# A nanobody against a clostridial DUF1273 protein, change by change

The target is a DUF1273 domain-containing protein from Clostridia, and the sequence shown may be one domain of it. The binder is a nanobody, a single antibody domain that reads its target mainly through three loops, the CDRs. Every structure here, and every gain, loss or tie, is a computational estimate, not a measurement.

Target sequence: MVIAFLGHSDFIGWAEYESTMMHLLKAIIGEEAVDFYLGGYGNFDSFAYECCRKYKLNNKRCNLVFVTPYVTEEYQRTRLQYEKERYDCILYPEIEDKPLRFAITYRNRAMIDSADVVIAYIRKTYGGAYKTYRYAIGKNKTVINLADEEALQRFCI

Starting nanobody: DVQLVESGGGLVQPGGSLRLSCAASGRISSSNPMGWFRQAPGKEREFVVAILPGGRIMDAVSLEGRFTISRDNAKNTVYLQINSLRPEDTAVYYCASTRSGSNGGVVRPEFYDYWGQGTLVTVSS

Structure prediction before any mutation:
């Protein structure tokens, strides 16, 4: 099972949503092996990373996967070396032929394309996170929005 | 109807390099993931590296970038380049694939339906 995460970079709901996220992960994953696709820059992405890291402490069949936003030699030699220490595996998207200004967009789409489930926090109908959310819906992915209380009722019991 | 055949294994000295090949036949193409795994004596099968549809690469952080995968679509063959060989790299190396449309789970042996017989790499001084 592959779980990907997307949400607003200005997310401030850590205390409010941590218990919900941990419960949701258990409900979705059950006894299956899971790979968490991670690597965003925003506050929600940091929140997702820490929740997945906590999940891994008690679940041996779990991998933290960093999906790199850049594949340039400079990035790989510098920033990527720092990120590697926090993960089990690195996924290198095929983005070498894309303009660098769109690298984040293409990385996010690669994460969504690989995912079985997308856990989101989307409250705004604009911006990069919302556009990625719409991409996931258009690809007919299973998307669970933490900002949607009705969607969560299925898993909170 | 799928066959995977590894080749290129052998005895090498520490610090050397080796290139393994995996020729795929049957209904496996560049739209299917191809992974390399290894199994040292007395250990479980370990993920090394995979190439996914669209040319995306997944590697294991613990192997420190010494293992590089590439694909030749015309020959329907993937390669594993192993550099800076160490005695701990001594193992049987397996290539694997699946006809599944999902790209998730490529780091796990149970994701793959088809396996080669393996090729032995021995690193000794």
């Amino acid at each position: 099972m592959v779980i990907a995460f997307l949400g607003h970079s200005d997310f401030i709901g850590w205390a409010e949503y941590e218990s919900t996220m941990m419960h949701l992960l258990k409900a979705i994953i059950g006894e299956e092996a899971v790979d968490f696709y991670l690597g965003g820059y925003g506050n929600f992405d940091s929140f997702a990373y820490e929740c997945c890291r906590k999940y891994k402490l008690n679940n041996k069949r779990c991998n933290l996967v960093f999906v790199t936003p850049y594949v340039t030699e400079e990035y790989q030699r510098t920033r990527l070396q720092y990120e590697k220490e926090r993960y089990d595996c690195i996924l290198y998207p095929e983005i070498e032929d894309k303009p660098l200004r769109f690298a984040i967009t293409y990385r996010n789409r690669a994460m969504i394309d690989s995912a079985d489930v997308v856990i989101a926090y989307i409250r705004k109908t604009y911006g990069g996170a919302y556009k990625t959310y719409r991409y996931a819906i258009g690809k007919n992915k299973t998307v669970i929005n933490l900002a949607d209380e009705e969607a969560l009722q299925r898993f909170c019991i | 109807d799928v066959q995977l055949v590894e080749s290129g294994g052998g005895l090498v000295q520490p610090g050397g390099s080796l290139r393994l090949s995996c020729a795929a036949s049957g209904r496996i193409s560049s739209s299917n993931p191809m992974g390399w795994f290894r199994q040292a004596p007395g250990k479980e099968r370990e993920f090394v590296v995979a190439i996914l549809p669209g040319g995306r690469i997944m590697d294991a952080v613990s192997l420190e970038g010494r293992f590089t995968i590439s694909r030749d679509n015309a020959k329907n063959t993937v390669y594993l380049q192993i550099n800076s060989l160490r005695p701990e790299d001594t193992a049987v190396y397996y290539c694997a694939s699946t006809r599944s449309g999902s790209n998730g789970g490529v780091v796990r042996p149970e994701f793959y339906d088809y396996w080669g017989q393996g090729t032995l790499v021995t690193v000794s001084s």

Residues are numbered sequentially along each chain, not by an antibody scheme.

In the starting model, CDR2 lies along the target strand C89–Y92. The binder's I57 and D59 form backbone-to-backbone hydrogen bonds with the target's Y92 and I90, and framework residue V61 does the same with D88. The side chain of M58 sits among the target's Y37, V65, C89 and L91, a largely nonpolar patch. Nearby, R56 rests against P93 and E94 and hydrogen-bonds to S114, while framework residue F47 touches C89. CDR3 covers a more polar area: R108 forms a salt bridge with the target's D35, contacts A33 and hydrogen-bonds to the backbone of V34 and R61, and E110 forms a salt bridge with R61.

Each mutant below is compared with the current lead, which at first is this starting design.

## E110→L

This CDR3 change is expected to hurt binding badly. In the current lead, E110 pairs its negative charge with the target's positive R61. Leucine has no charge to offer, and the model finds no placement for L110 that can be trusted. Losing the charge pair is the likely reason. E110 stays.

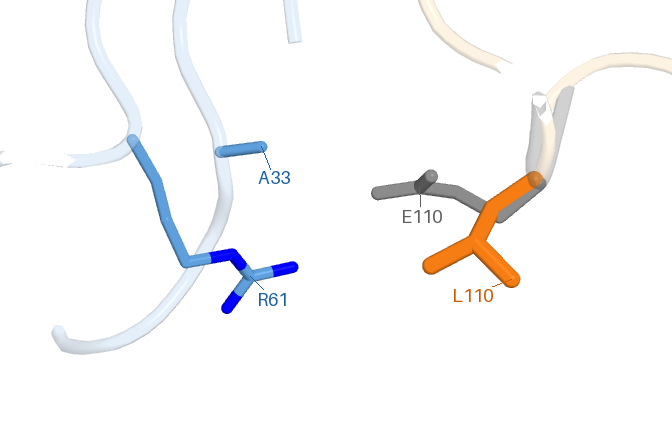
Close-up of E110→L near target residues A33 and R61, with the old side chain gray, the new one orange and the target blue; the mutant is laid onto the earlier design's pose. Throughout, dashed lines are the polar contacts of just the one model drawn; the discussion ignores those that don't recur across predictions.

## I57→Q

The mutant underperforms the current lead in silico. Yet Q57, in CDR2, keeps both the backbone hydrogen bond with the target's Y92 and the contact against its side chain, and the binder's R108 now also touches R61. The contacts don't explain the loss; swapping a nonpolar side chain for a polar one beside an aromatic ring may contribute. I57 stays.

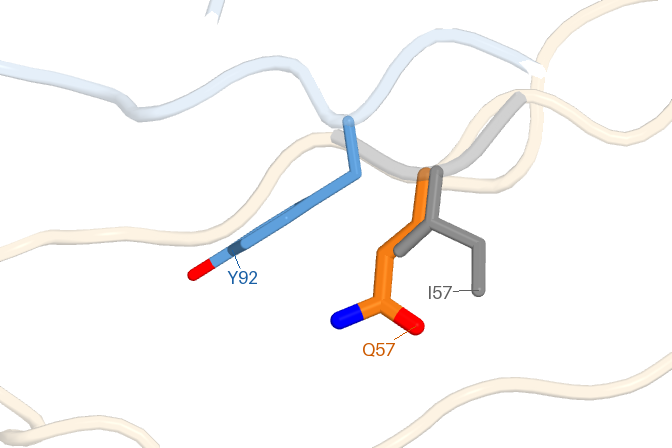
Close-up of I57→Q beside target residue Y92.

## R56→L

Predicted binding is stronger with this CDR2 change. R56 rests against the target's P93 and E94 and hydrogen-bonds to S114. L56 gives all of that up and settles against L91 instead. A plausible reason is that a nonpolar side chain suits the nonpolar L91 better than a charged one does. L56 is carried forward in the current lead.

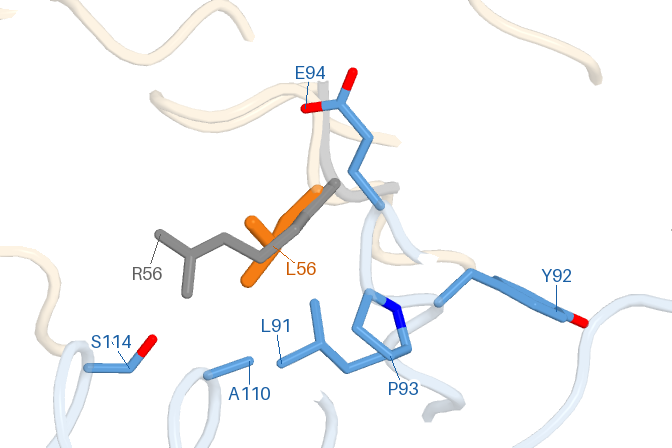
Close-up of R56→L among target residues L91, Y92, P93, E94, A110 and S114.

## N103→Q

Predicted binding is unchanged. N103, in CDR3, only grazes the target's D113 and S114, and Q103 only grazes S114. The two side chains carry the same polar amide and differ by one carbon, so a tie is unsurprising at such a lightly used position. The current lead keeps N103.

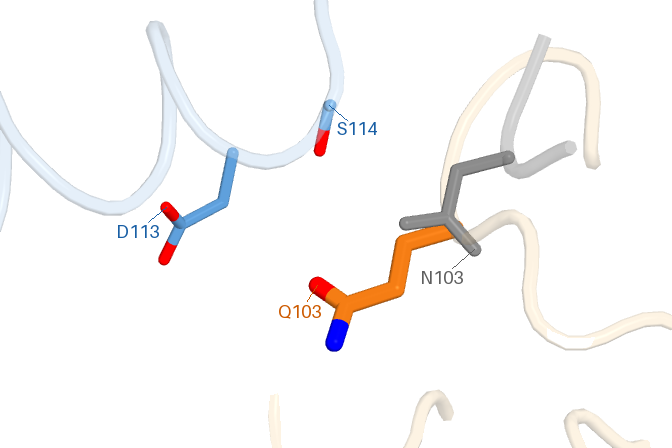
Close-up of N103→Q near target residues D113 and S114.

## G55→M

This CDR2 change is computed to be unfavorable. G55 makes only slight contact with the target's Y92 and E94, whereas M55 rests against E94, and the binder's N103 gains a hydrogen bond to S114. Against that, L56 loses its contact with L91, D59 its hydrogen bond to Y92, and V107 its contact with C89. The bulk of methionine probably disturbs its neighbors more than its own contact repays. G55 stays.

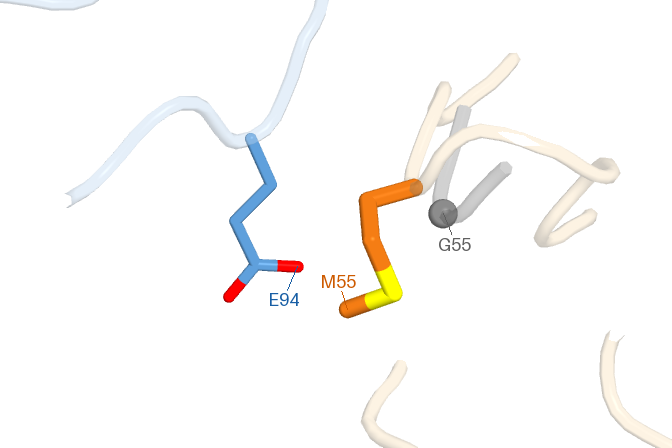
Close-up of G55→M beside target residue E94.

## M58→K

The mutant is expected to bind far worse. M58 sits at the center of CDR2's contact, against the target's Y37, V65, C89 and L91. With K58, the model no longer yields a dependable pose. A positive charge is likely a poor match for this mostly nonpolar patch. M58 stays.

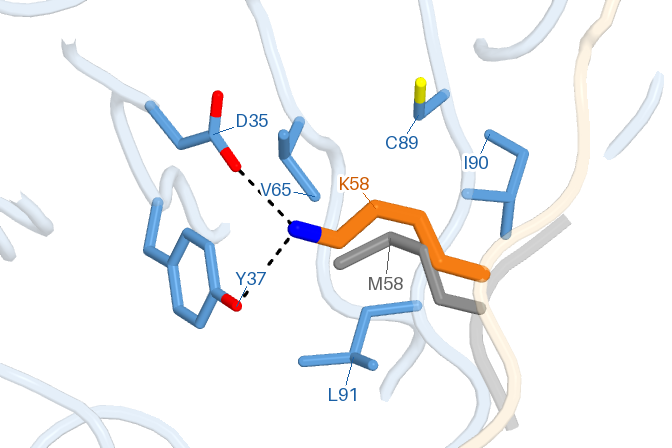
Close-up of M58→K among target residues D35, Y37, V65, C89, I90 and L91.

## L56→I

Predicted binding is weaker. Both L56 and I56 rest against the target's L91, and both are nonpolar and equal in size, so the contacts don't account for the drop. The difference is one of shape: isoleucine branches closer to the backbone, which may fit less well here. The current lead keeps L56.

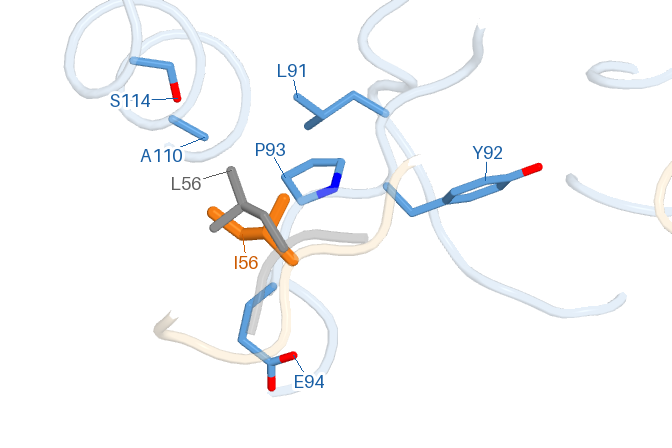
Close-up of L56→I among target residues L91, Y92, P93, E94, A110 and S114.

## G54→A

The mutant is level with the current lead in silico. G54, in CDR2, makes only passing contact with the target's E94, and A54 does the same. Alanine adds just a methyl group, probably too little to matter at this edge of the interface. G54 stays.

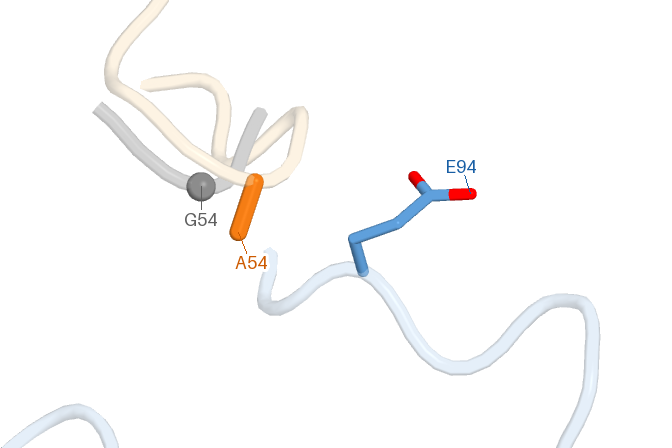
Close-up of G54→A near target residue E94.

## M58→Y

This change is computed to be strongly unfavorable. It returns to the CDR2 residue that meets the target's Y37, V65, C89 and L91, this time with an uncharged aromatic side chain. Again no reliable pose emerges. Charge can't be the problem here; tyrosine's rigid, bulky ring may simply not fit where flexible methionine does. M58 stays.

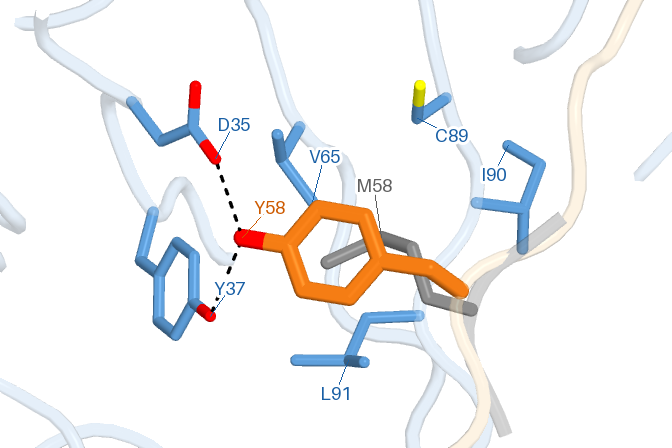
Close-up of M58→Y among target residues D35, Y37, V65, C89, I90 and L91.

## R108→Y

The mutant outperforms the current lead in silico. In that lead, the CDR3 residue R108 touches the target's A33 and forms a salt bridge with D35. Y108 gives up the salt bridge, but rests against A33 and R61, and its side chain hydrogen-bonds to the backbone of C62. Elsewhere, the backbone of G105 gains a hydrogen bond to D35, while V107 loses its contact with C89. One likely benefit is that an uncharged side chain removes a positive charge from the neighborhood of positive R61. Y108 joins L56 in the current lead.

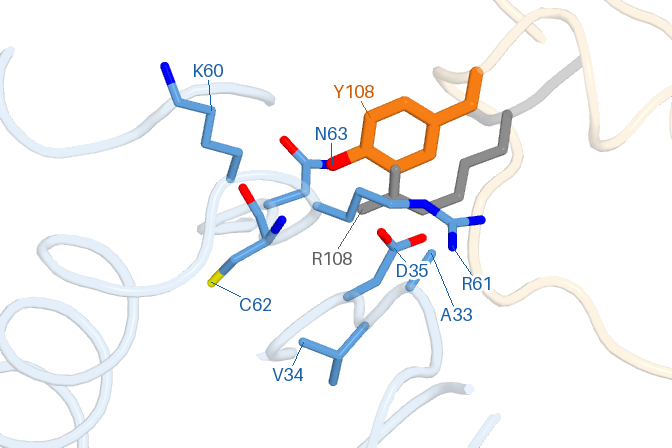
Close-up of R108→Y among target residues A33, V34, D35, K60, R61, C62 and N63.

## L52→N

Predicted binding is reduced. L52, in CDR2, lightly touches the target's Y37 and L91; N52 does too, and also reaches S114. The binder's L56 even gains a contact with P93. The direct contacts show no loss, so the cause may be the missing nonpolar bulk of leucine. L52 stays.

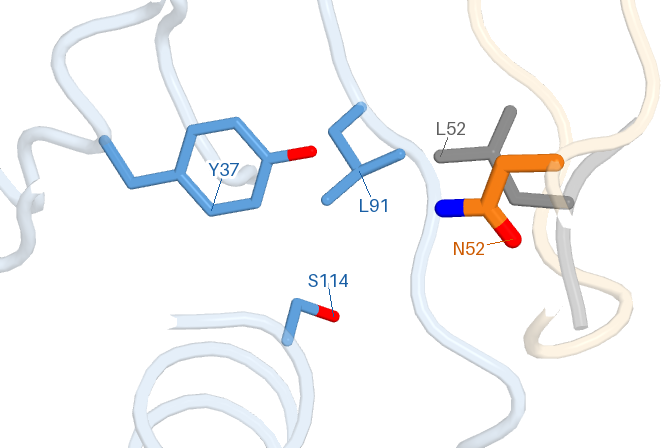
Close-up of L52→N near target residues Y37, L91 and S114.

## G104→R

This CDR3 change is expected to hurt. G104 only brushes the target's M1, V2 and D35. R104 does much more, resting against M1 and forming a salt bridge with D116, but the G105 backbone hydrogen bond to D35 disappears. The new charge pair apparently doesn't repay the disturbance from a large side chain in place of glycine. G104 stays.

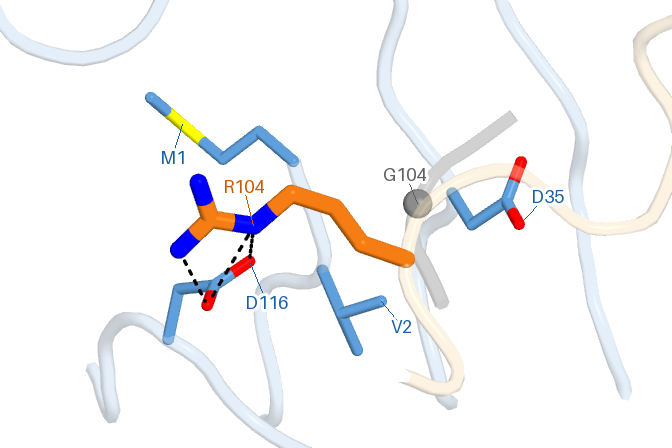
Close-up of G104→R among target residues M1, V2, D35 and D116.

## L52→P

The mutant underperforms the current lead in silico. P52 keeps a light touch on the target's L91 but loses the one on Y37. Two neighbors gain contacts, L56 with E94 and N103 with S114, without rescuing the result. Like asparagine, proline offers less nonpolar bulk than leucine, which may be the shared weakness. L52 stays.

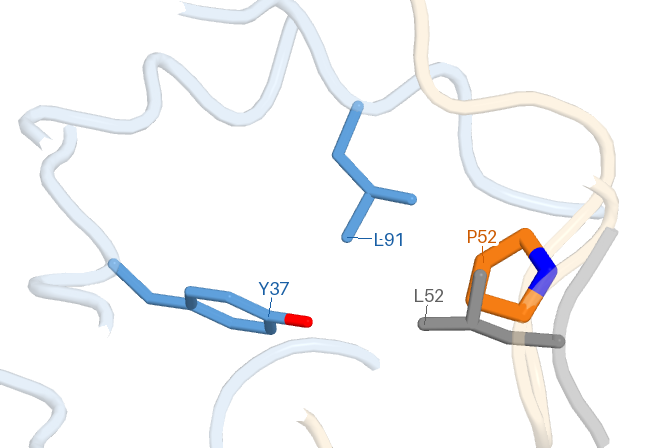
Close-up of L52→P near target residues Y37 and L91.

## V106→P

Predicted binding is weaker. V106, in CDR3, just touches the target's D35, while P106 lightly touches V2, D35 and Y37. L56 gains a contact with A110, and G104 gains a backbone-to-backbone hydrogen bond with M1, but the G105 backbone hydrogen bond to D35 is lost. Proline stiffens the backbone, which may cost this loop a favorable shape. V106 stays.

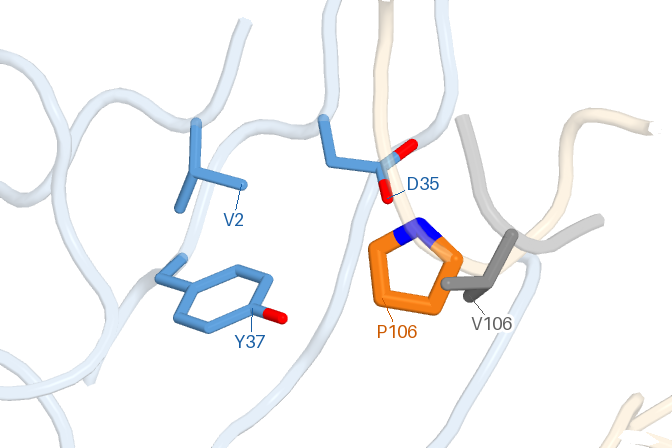
Close-up of V106→P among target residues V2, D35 and Y37.

## I57→Q, revisited

Predicted binding is unchanged this time. The same change was unfavorable in the starting design, but the current lead now carries L56 and Y108. As before, Q57 keeps the backbone hydrogen bond with the target's Y92 and the contact against it. The contacts don't show why the cost has vanished, only that it depends on the surrounding residues. I57 stays.

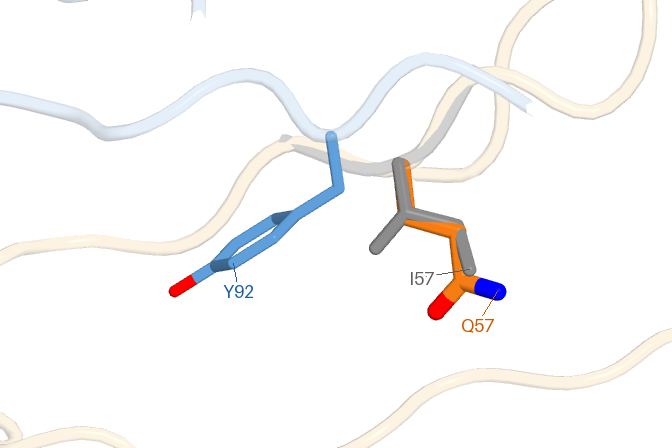
Close-up of I57→Q beside target residue Y92, now in the updated lead.

## E110→D

This change is computed to be favorable. D110 keeps the salt bridge with the target's R61 from a side chain one carbon shorter. Elsewhere, M58 loses its contact with Y37. The retained negative charge fits the need seen at this position, but the contacts don't reveal why the shorter acid does better. D110 joins L56 and Y108 in the current lead.

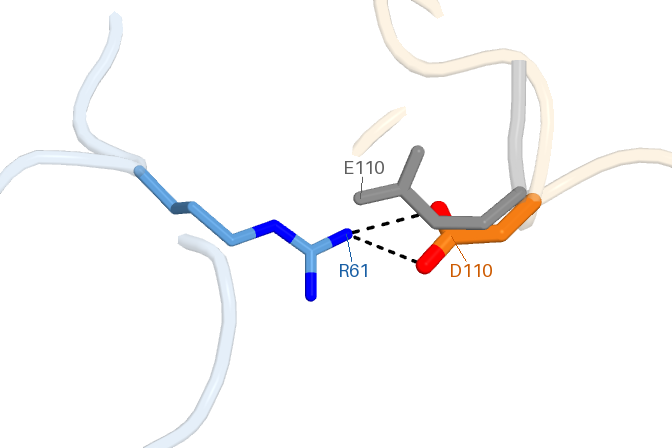
Close-up of E110→D beside target residue R61.

## Y108→F

The mutant and the current lead tie in silico. Y108 rests against the target's A33 and R61, and its side chain hydrogen-bonds to the backbone of C62. F108 has no hydroxyl, so that bond goes, but the ring still contacts A33 and R61 and now C62 as well. The aromatic ring probably matters more here than the hydroxyl. Y108 stays.

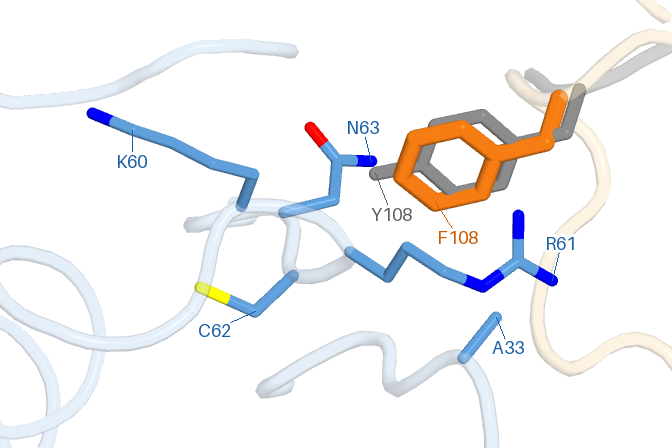
Close-up of Y108→F among target residues A33, K60, R61, C62 and N63.

## The final design

The best design carries three changes from the start: R56→L, R108→Y and E110→D. Its predicted binding is far stronger than the starting design's, and its modelled interface is confident.

Final nanobody: DVQLVESGGGLVQPGGSLRLSCAASGRISSSNPMGWFRQAPGKEREFVVAILPGGLIMDAVSLEGRFTISRDNAKNTVYLQINSLRPEDTAVYYCASTRSGSNGGVVYPDFYDYWGQGTLVTVSS

CDR2 still follows the target strand through the backbone bonds of I57, D59 and V61, with M58 against V65, C89 and L91, and L56 against L91. In CDR3, Y108 and D110 both engage R61, the G105 backbone bonds to D35, S102 hydrogen-bonds to D116, and V107 touches N63.

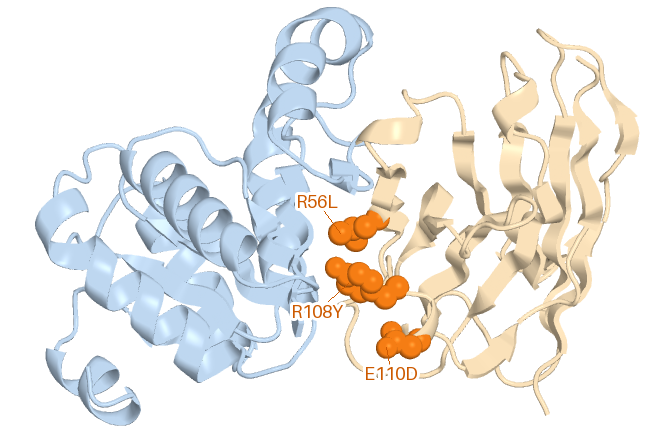
The whole final complex, with the target pale blue, the binder pale orange, and the side chains at 56, 108 and 110 that differ from the start as orange spheres.

## What this target wants from a binder

The predictions favor a nonpolar CDR2 laid along the target strand C89–Y92. Position 58 is the most demanding: methionine suits the patch around V65, C89 and L91, while both lysine and tyrosine are expected to fail badly. Position 56 favors leucine over arginine and even over isoleucine, so shape seems to count as well as polarity. Position 52 favors leucine over asparagine or proline. At 57 the backbone bond to Y92 survives either side chain tried, and whether glutamine costs anything depends on the rest of the design.

In CDR3, the predictions favor an acid at 110 to pair with the target's R61, aspartate above glutamate, and advise against an uncharged leucine. At 108 they favor an aromatic side chain over arginine, with or without a hydroxyl.

They also caution against crowding the loops. Methionine at 55, arginine at 104 and proline at 106 each gain contacts yet are predicted to weaken binding, and each coincides with contacts lost nearby. Small changes at 54 and 103, on the fringe, are expected to matter little. A new contact, even a salt bridge, is best judged by what the rest of the interface gives up for it.